Side-chain changes in a minibinder for a Streptomyces protease

The surface this binder covers combines exposed strand edges, nonpolar loop residues and a few acidic side chains. It belongs to the nickel-type superoxide dismutase maturation protease of Streptomyces, of which the sequence here may be one domain.

Target sequence: MTGLGREPGAPFGVAEVTGPSMLPALAHGDRLLVHYGAAVRAGEVAVLRHPLQQDLLIVKRVAERREEGWWVLGDNPYAEGDSRVFGAVPDDLVLGRVRARYRPRPRGPRSALGLLVWAFSAVRPVLSDRSVSRRLRAR

Starting minibinder, 79 residues: MEIRIERPNERNLYILVYERAPDAPDAPPDEPGAWQASTLQISLVRGRLRLRRGRVPAARRDGRPPLAPEKYGAVRPLR

This is the structural model for those sequences.
């Protein structure tokens, strides 16, 4: 027991994405609504500590359950920084589930229609996608 | 040769051995891609040991910071 100084905190937090590994679902600069402590299932997007550097938080899609943990993959088939290089992620390192993403608007809307289009697309739920596990070999 | 040990929990241990990247032996030592880490993951699963070997690129020989965050889909908590 680590003691009283460990607060559970709010169950939700916001985190900003770096890099292209979750394209097309998540892009660099997207802001994620993270439900910390939520259980994950195959197909869902999770925030986790990198197994080889636990102060580095990363976002990946859960592909399948293995005996030692969750096998996670990036949505971008051309990015390789996932379980293919570091293996299954132990449960203790899975911090939460991503519920939604907010995509900041490019500067300066030029029309009312452009603002409306952005507003409809700016916040999206992050949906389950189980096709990721099939892309490893078929790609 | 640099060695780093990571123990994320009671059931998992990672040993990382850093070496010059074999495809860039002449690269300046502070250049991205000049190093790589051979990894050994030792996991205890239902009373059995599991071993997994791997390799990751490293930004620096000493492993700090050992990983290029953009290659791993890093996220930065905002609040």
């Amino acid at each position: 027991m680590t003691g009283l100084g460990r607060e559970p905190g709010a169950p939700f937090g916001v985190a900003e994405v770096t890099g292209p590994s979750m394209l097309p679902a998540l892009a660099h600069g997207d802001r994620l609504l993270v439900h910390y402590g939520a259980a994950v299932r195959a197909g869902e997007v999770a925030v986790l500590r990198h197994p080889l550097q636990q102060d580095l938080l990363i976002v990946k899609r859960v592909a399948e359950r293995r005996e030692e943990g969750w096998w996670v993959l990036g949505d971008n088939p051309y990015a390789e920084g996932d379980s293919r290089v570091f293996g299954a992620v132990p449960d203790d390192l899975v911090l939460g589930r991503v519920r939604a993403r907010y995509r900041p608007r490019p500067r300066g809307p030029r029309s009312a229609l452009g603002l409306l289009v952005w507003a409809f697309s700016a916040v999206r739920p992050v949906l389950s996608d189980r096709s990721v596990s099939r892309r490893l070999r078929a790609r | 040769m640099e060695i780093r040990i990571e123990r994320p929990n009671e059931r998992n241990l990672y040993i990382l051995v850093y070496e010059r990247a074999p495809d860039a032996p002449d690269a300046p030592p502070d250049e991205p891609g000049a190093w790589q880490a051979s990894t050994l993951q030792i996991s205890l699963v239902r009373g059995r040991l599991r071993l997994r070997r791997g390799r990751v690129p490293a930004a620096r020989r000493d492993g700090r910071p050992p990983l290029a965050p953009e290659k791993y889909g890093a996220v930065r908590p905002l609040r």

The binder's tail runs along target V14 to T18 and L57 to K60, while its earlier strands cover target L52 and reach toward E67 and P90. Every structure and shift in binding described here is computed rather than measured. All changes are made to the binder, and each round is compared with the current lead, initially the starting design.

Round 1. How does R to F at position 4 look for binding? Unremarkable, with predicted binding about the same. Neither side chain makes a lasting target contact from this spot on the first strand, so the ring apparently finds nothing to cover. Binder P8 loses its contact with target Q54, and the change is not kept.

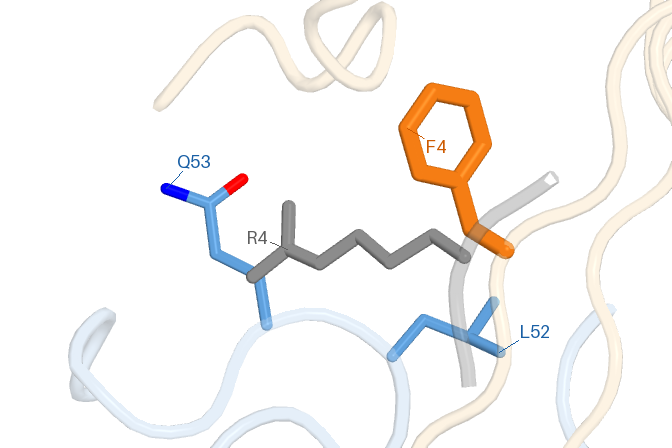
R to F at position 4, with the old side chain gray, the new one orange, and target L52 and Q53 blue. These views use one predicted model apiece and draw its polar contacts as dashes; the text follows the consensus of the predictions, so the two can differ.

Round 2. Is the predicted effect of Y to D at position 14 on affinity enhancing, neutral or detrimental? Detrimental. The tyrosine, on the second strand, lies against target P51 and L52, whereas the variant cannot be placed reliably. A short, charged side chain is probably a poor cover for that nonpolar patch. Y14 stays.

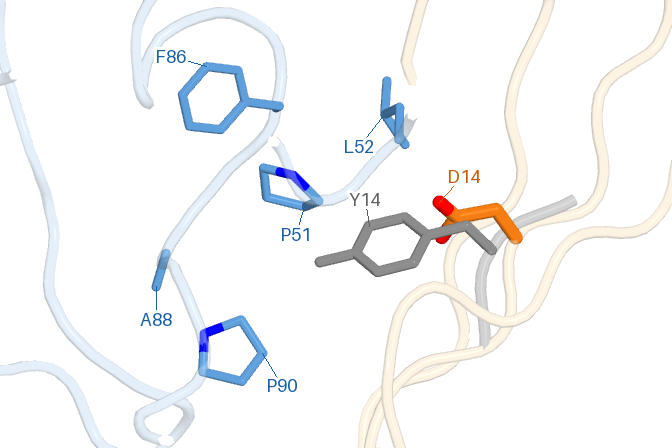
Y to D at position 14, overlaid on the earlier pose, with target P51, L52, F86, A88 and P90.

Round 3. Is modelled binding better after E to D at position 6, or not? It's worse. Binder E6, on the first strand, rests against target L52. Aspartate keeps the charge but is one carbon shorter, so lost reach may be the cause, although the variant's placement is too uncertain to tell. E6 stays.

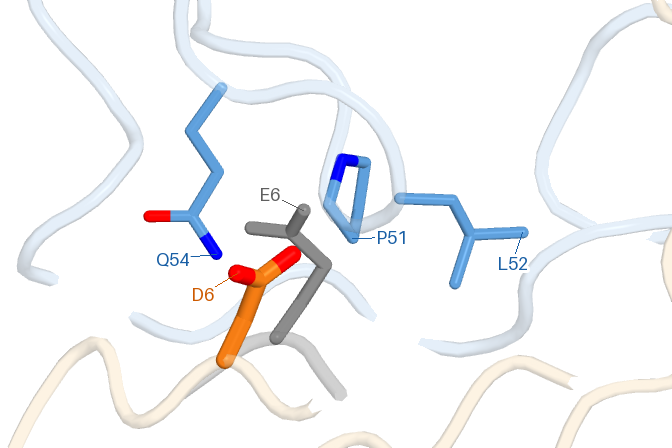
E to D at position 6, with target P51, L52 and Q54.

Round 4. How do R to L at position 52 and A to L at position 74 look for binding? Poor; predicted binding deteriorates. Binder R52, on the fourth strand, hydrogen-bonds to the backbone of target S83, R84 and V85, which a leucine side chain cannot do. Binder A74 pairs backbones with target T18. The variant has no dependable pose, and neither change is isolated. Both are dropped.

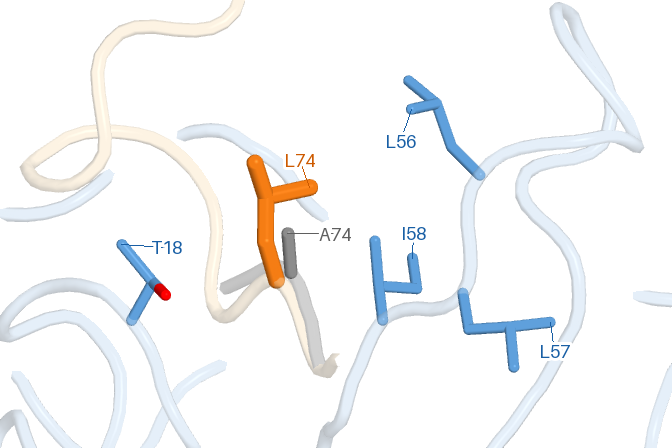
A to L at position 74, with target T18, L56, L57 and I58.

Round 5. How would you classify Y to W at position 14 with R to K at position 46: enhancing, neutral or detrimental? Detrimental to predicted affinity. In the current lead, Y14 covers target P51 and L52, and loop residue R46 forms a salt bridge with target E67. Tryptophan may be too bulky, or lysine too short, but an uncertain pose leaves this open. Neither is kept.

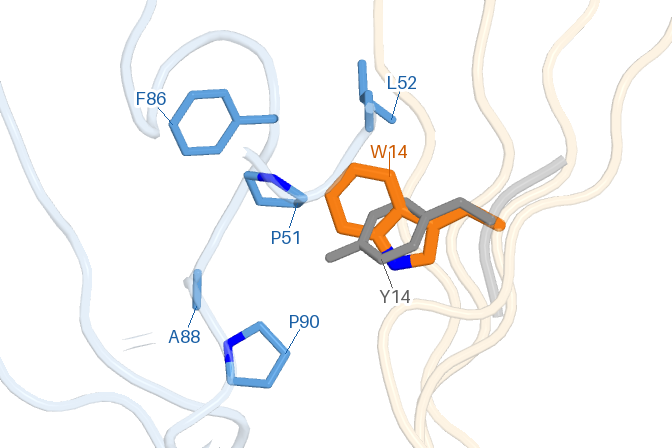
Y to W at position 14, with target P51, L52, F86, A88 and P90.

Round 6. Is binding better after R to A at position 4, A to V at position 74 and L to R at position 78? No, it is predicted to be worse, and the binder's placement becomes unreliable. Binder L78 lies against target V14, A15, E16 and R31, so arginine might meet repulsion from R31. Branched valine could also disturb the backbone pairing with target T18, while binder R4 has no regular contact to lose. All three are discarded.

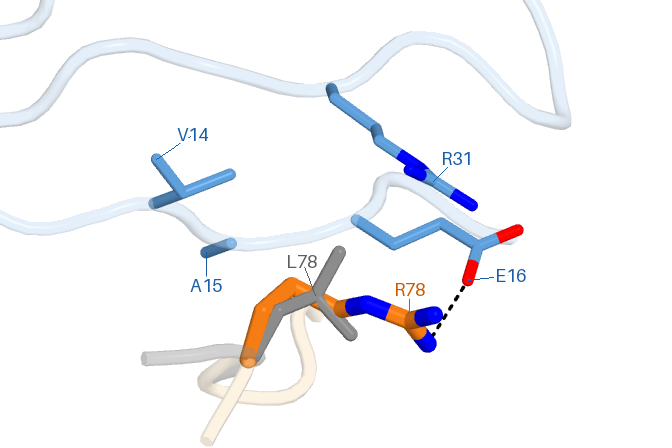
L to R at position 78, with target V14, A15, E16 and R31.

Round 7. How does N to H at position 12 look for binding? Promising: predicted binding improves. This second-strand position touches target P90 before and after, and a flat ring plausibly covers proline better than a small amide does. Binder Q41 also gains a hydrogen bond to the backbone of target F86. The variant becomes the current lead.

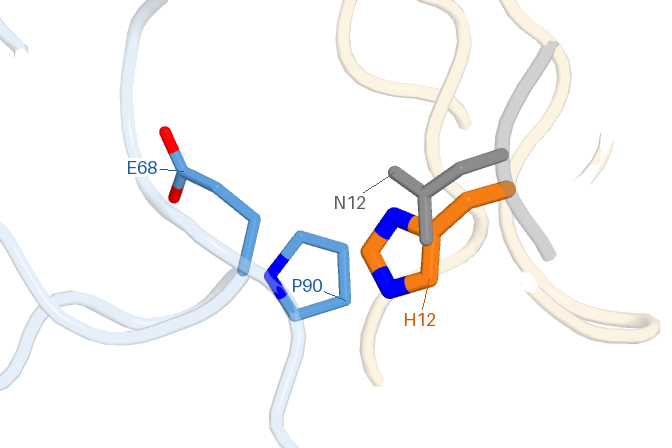
N to H at position 12, with target E68 and P90.

Round 8. Is K to A at position 71 enhancing, neutral or detrimental for computed affinity? Neutral. The lysine sits in a loop and only grazes target G81, and alanine merely brushes target S21 and G81. The long, charged side chain seems to contribute little. The current lead keeps K71.

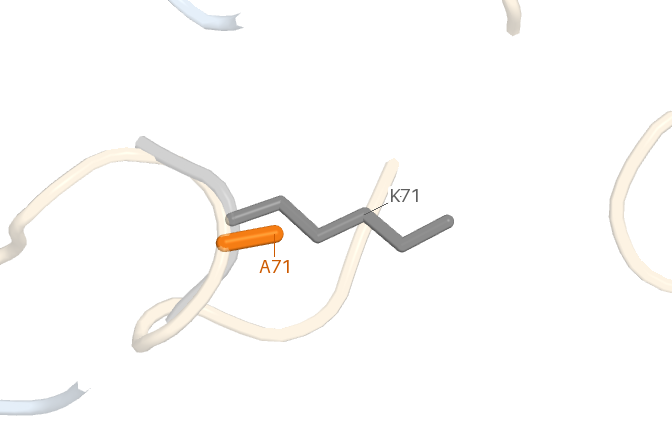
K to A at position 71, with no target residue near enough to draw.

Round 9. Is predicted binding better after L to F at position 16, Y to F at position 72 and V to I at position 75? No, it's far worse. Binder L16, on the second strand, touches target L52, and binder Y72 meets target H50, G81 and F86. Binder V75, on the sixth strand, nestles among target A15, V17, L57 and V59. Added bulk or the missing hydroxyl could spoil these fits, but there is no trustworthy pose to show which. None is kept.

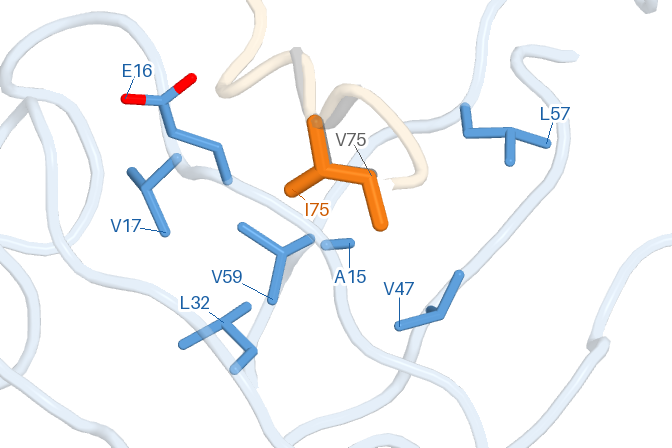
V to I at position 75, with target residues including A15, V17, L57 and V59.

Round 10. How does P to K at position 8 look for binding? Poor; modelled binding weakens. The loop proline touches target L93. Lysine reaches target Q54 and D92 as well, but brings its positive charge near target R49, and binder N9 stops resting against target D92. Repulsion or a looser loop may outweigh the wider contact. P8 stays.

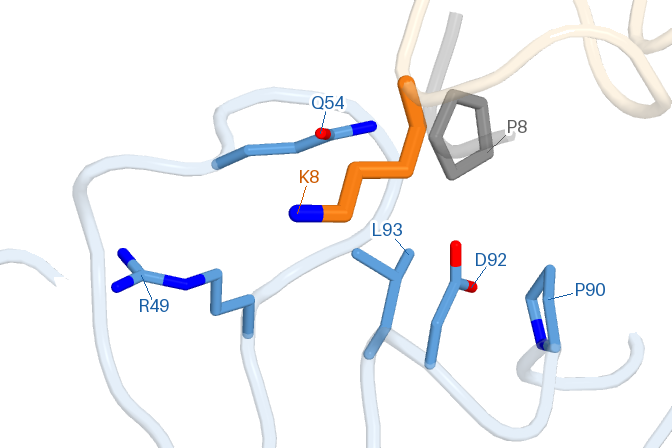
P to K at position 8, with target R49, Q54, P90, D92 and L93.

Round 11. Are R to A at position 52 and V to I at position 75 together enhancing, neutral or detrimental? Strongly detrimental to predicted affinity. Alanine cannot replace arginine's hydrogen bonds to the backbone of target R84 and V85, and isoleucine may crowd valine's nonpolar pocket. With no credible placement for the variant, both explanations remain inferences. The current lead stands.

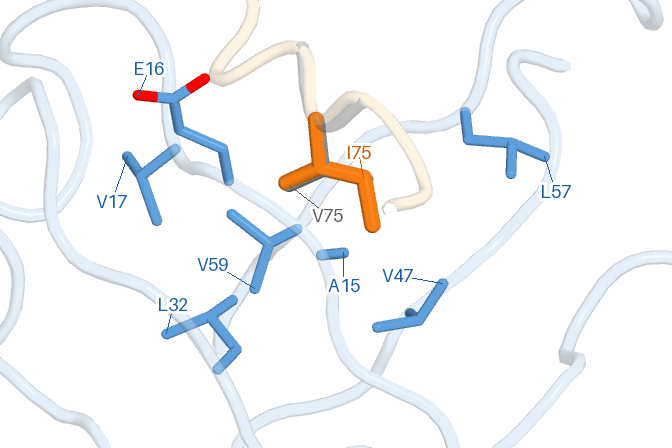
V to I at position 75, with target residues including V17, L32, V47 and V59.

Round 12. Is binding better after P to V at position 66 and G to I at position 73, or not? Better, yes, in the prediction. Isoleucine keeps the loop's backbone hydrogen bond with target V59 and adds contact with target S21 and V59. On the fifth strand, valine touches target Q53 less than proline does, but neighboring binder L67 now reaches target L52. Binder Y72 loses its hold on target K60 and F86. Either change could supply the gain, and both enter the current lead.

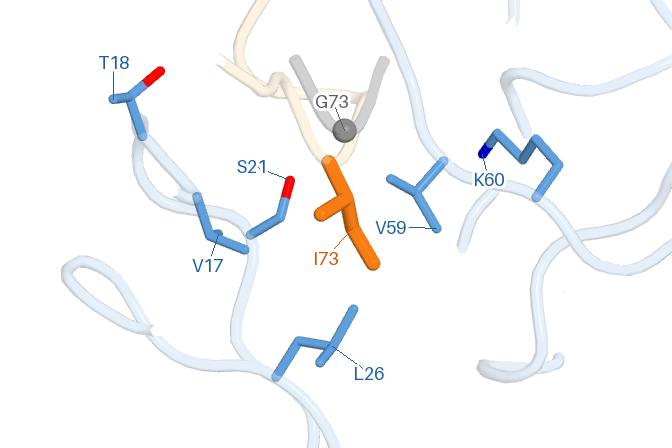
G to I at position 73, with target residues including S21, V59 and K60.

Round 13. How do Q to R at position 41, R to G at position 52 and V to I at position 75 look? Very poor; predicted binding deteriorates sharply. Binder R41, on the third strand, touches target F86 but lacks glutamine's hydrogen bond to its backbone. Binder G52 gives up target R84 and G87, while I75 still occupies the pocket and bonds with target L57. Lost hydrogen bonds are a plausible cause, though no change is isolated. All are dropped.

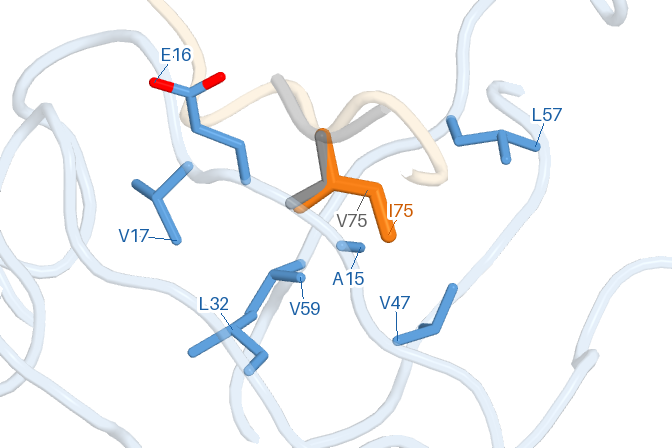
V to I at position 75, with target residues including A15, E16, V47 and L57.

Round 14. How would you classify L to F at position 16 with I to L at position 73: enhancing, neutral or detrimental? Strongly detrimental to modelled affinity. Binder F16 still touches target L52, and binder L73 trades target S21 for V17, T18, G19 and M22 while keeping V59. Binder P8 and Y72 lose target P90 and I58, respectively, but the contacts do not readily explain so large a fall. Neither change is kept.

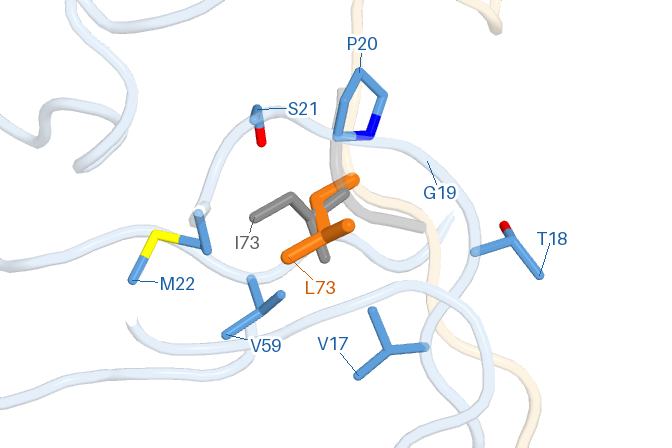
I to L at position 73, with target V17 through M22 and V59.

Round 15. Is computed binding better after E to R at position 6 and R to G at position 64? No, it's worse. Binder E6 rests against target L52 and Q54, whereas arginine only skims L52. Glycine gives up faint contacts with target Q53 and D55 and may loosen the binder's fifth strand. Together with round 3, this suggests glutamate suits position 6, though either change could be responsible here. Both are discarded.

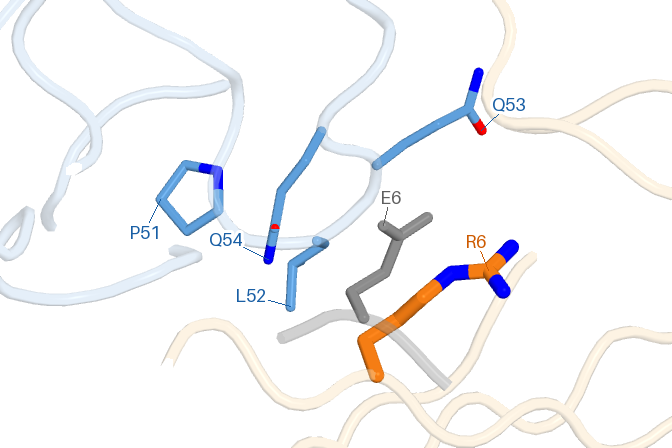
E to R at position 6, with target P51, L52, Q53 and Q54.

Round 16. How do R to P at position 53, K to A at position 71 and I to G at position 73 look? Promising: binding is expected to improve. With glycine restored, binder Y72 regains its backbone hydrogen bond to target K60 and its contact with target F86, while losing a hydrogen bond to target H50 and contact with I58. Position 53 has no stable target contact either way, though proline might stiffen the chain beside binder R52. Binder A71, neutral alone in round 8, only grazes target G81. No single change can claim the gain, and all three are carried forward.

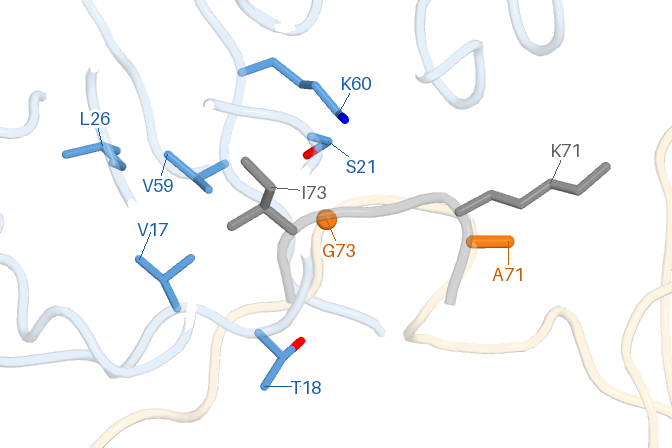
I to G at position 73 and K to A at position 71, with target residues including S21, V59 and K60.

The round 16 design is the best overall, with far better predicted binding than the start. It differs by N to H at position 12, R to P at position 53, P to V at position 66 and K to A at position 71.

Final sequence: MEIRIERPNERHLYILVYERAPDAPDAPPDEPGAWQASTLQISLVRGRLRLRPGRVPAARRDGRPVLAPEAYGAVRPLR

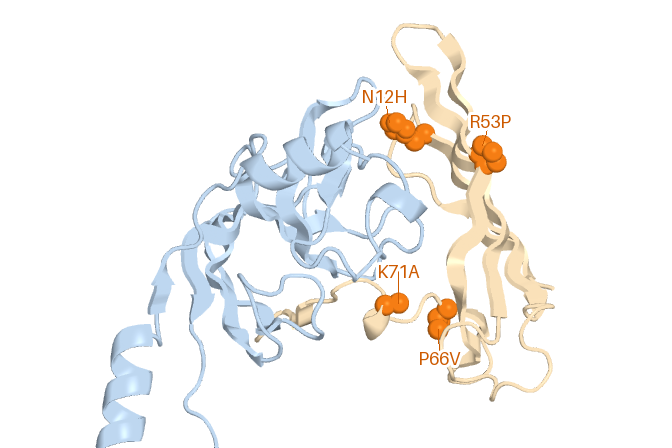
The whole final complex, with the target pale blue, the binder pale orange and side chains that differ from the start as orange spheres.

For this target, the predictions favor a binder whose tail, from position 73 to 78, pairs its backbone with target V14, E16, T18, L57 and V59. In that region they favor aromatic Y72, small A74, valine at 75 and nonpolar L78, while glycine and isoleucine at 73 each appear in an improved design. Around target L52 they favor binder E6, Y14 and L16, and against target P90, histidine at 12. Binder Q41 and R52 supply hydrogen bonds to exposed target backbone, and binder R50 offers a positive charge to target E67.

The predictions disfavor aspartate at binder position 6 or 14, and lysine at 8, near target R49. Replacing binder R52, or introducing F16, L73 or I75, also calls for caution, although those changes are only ever tested alongside others.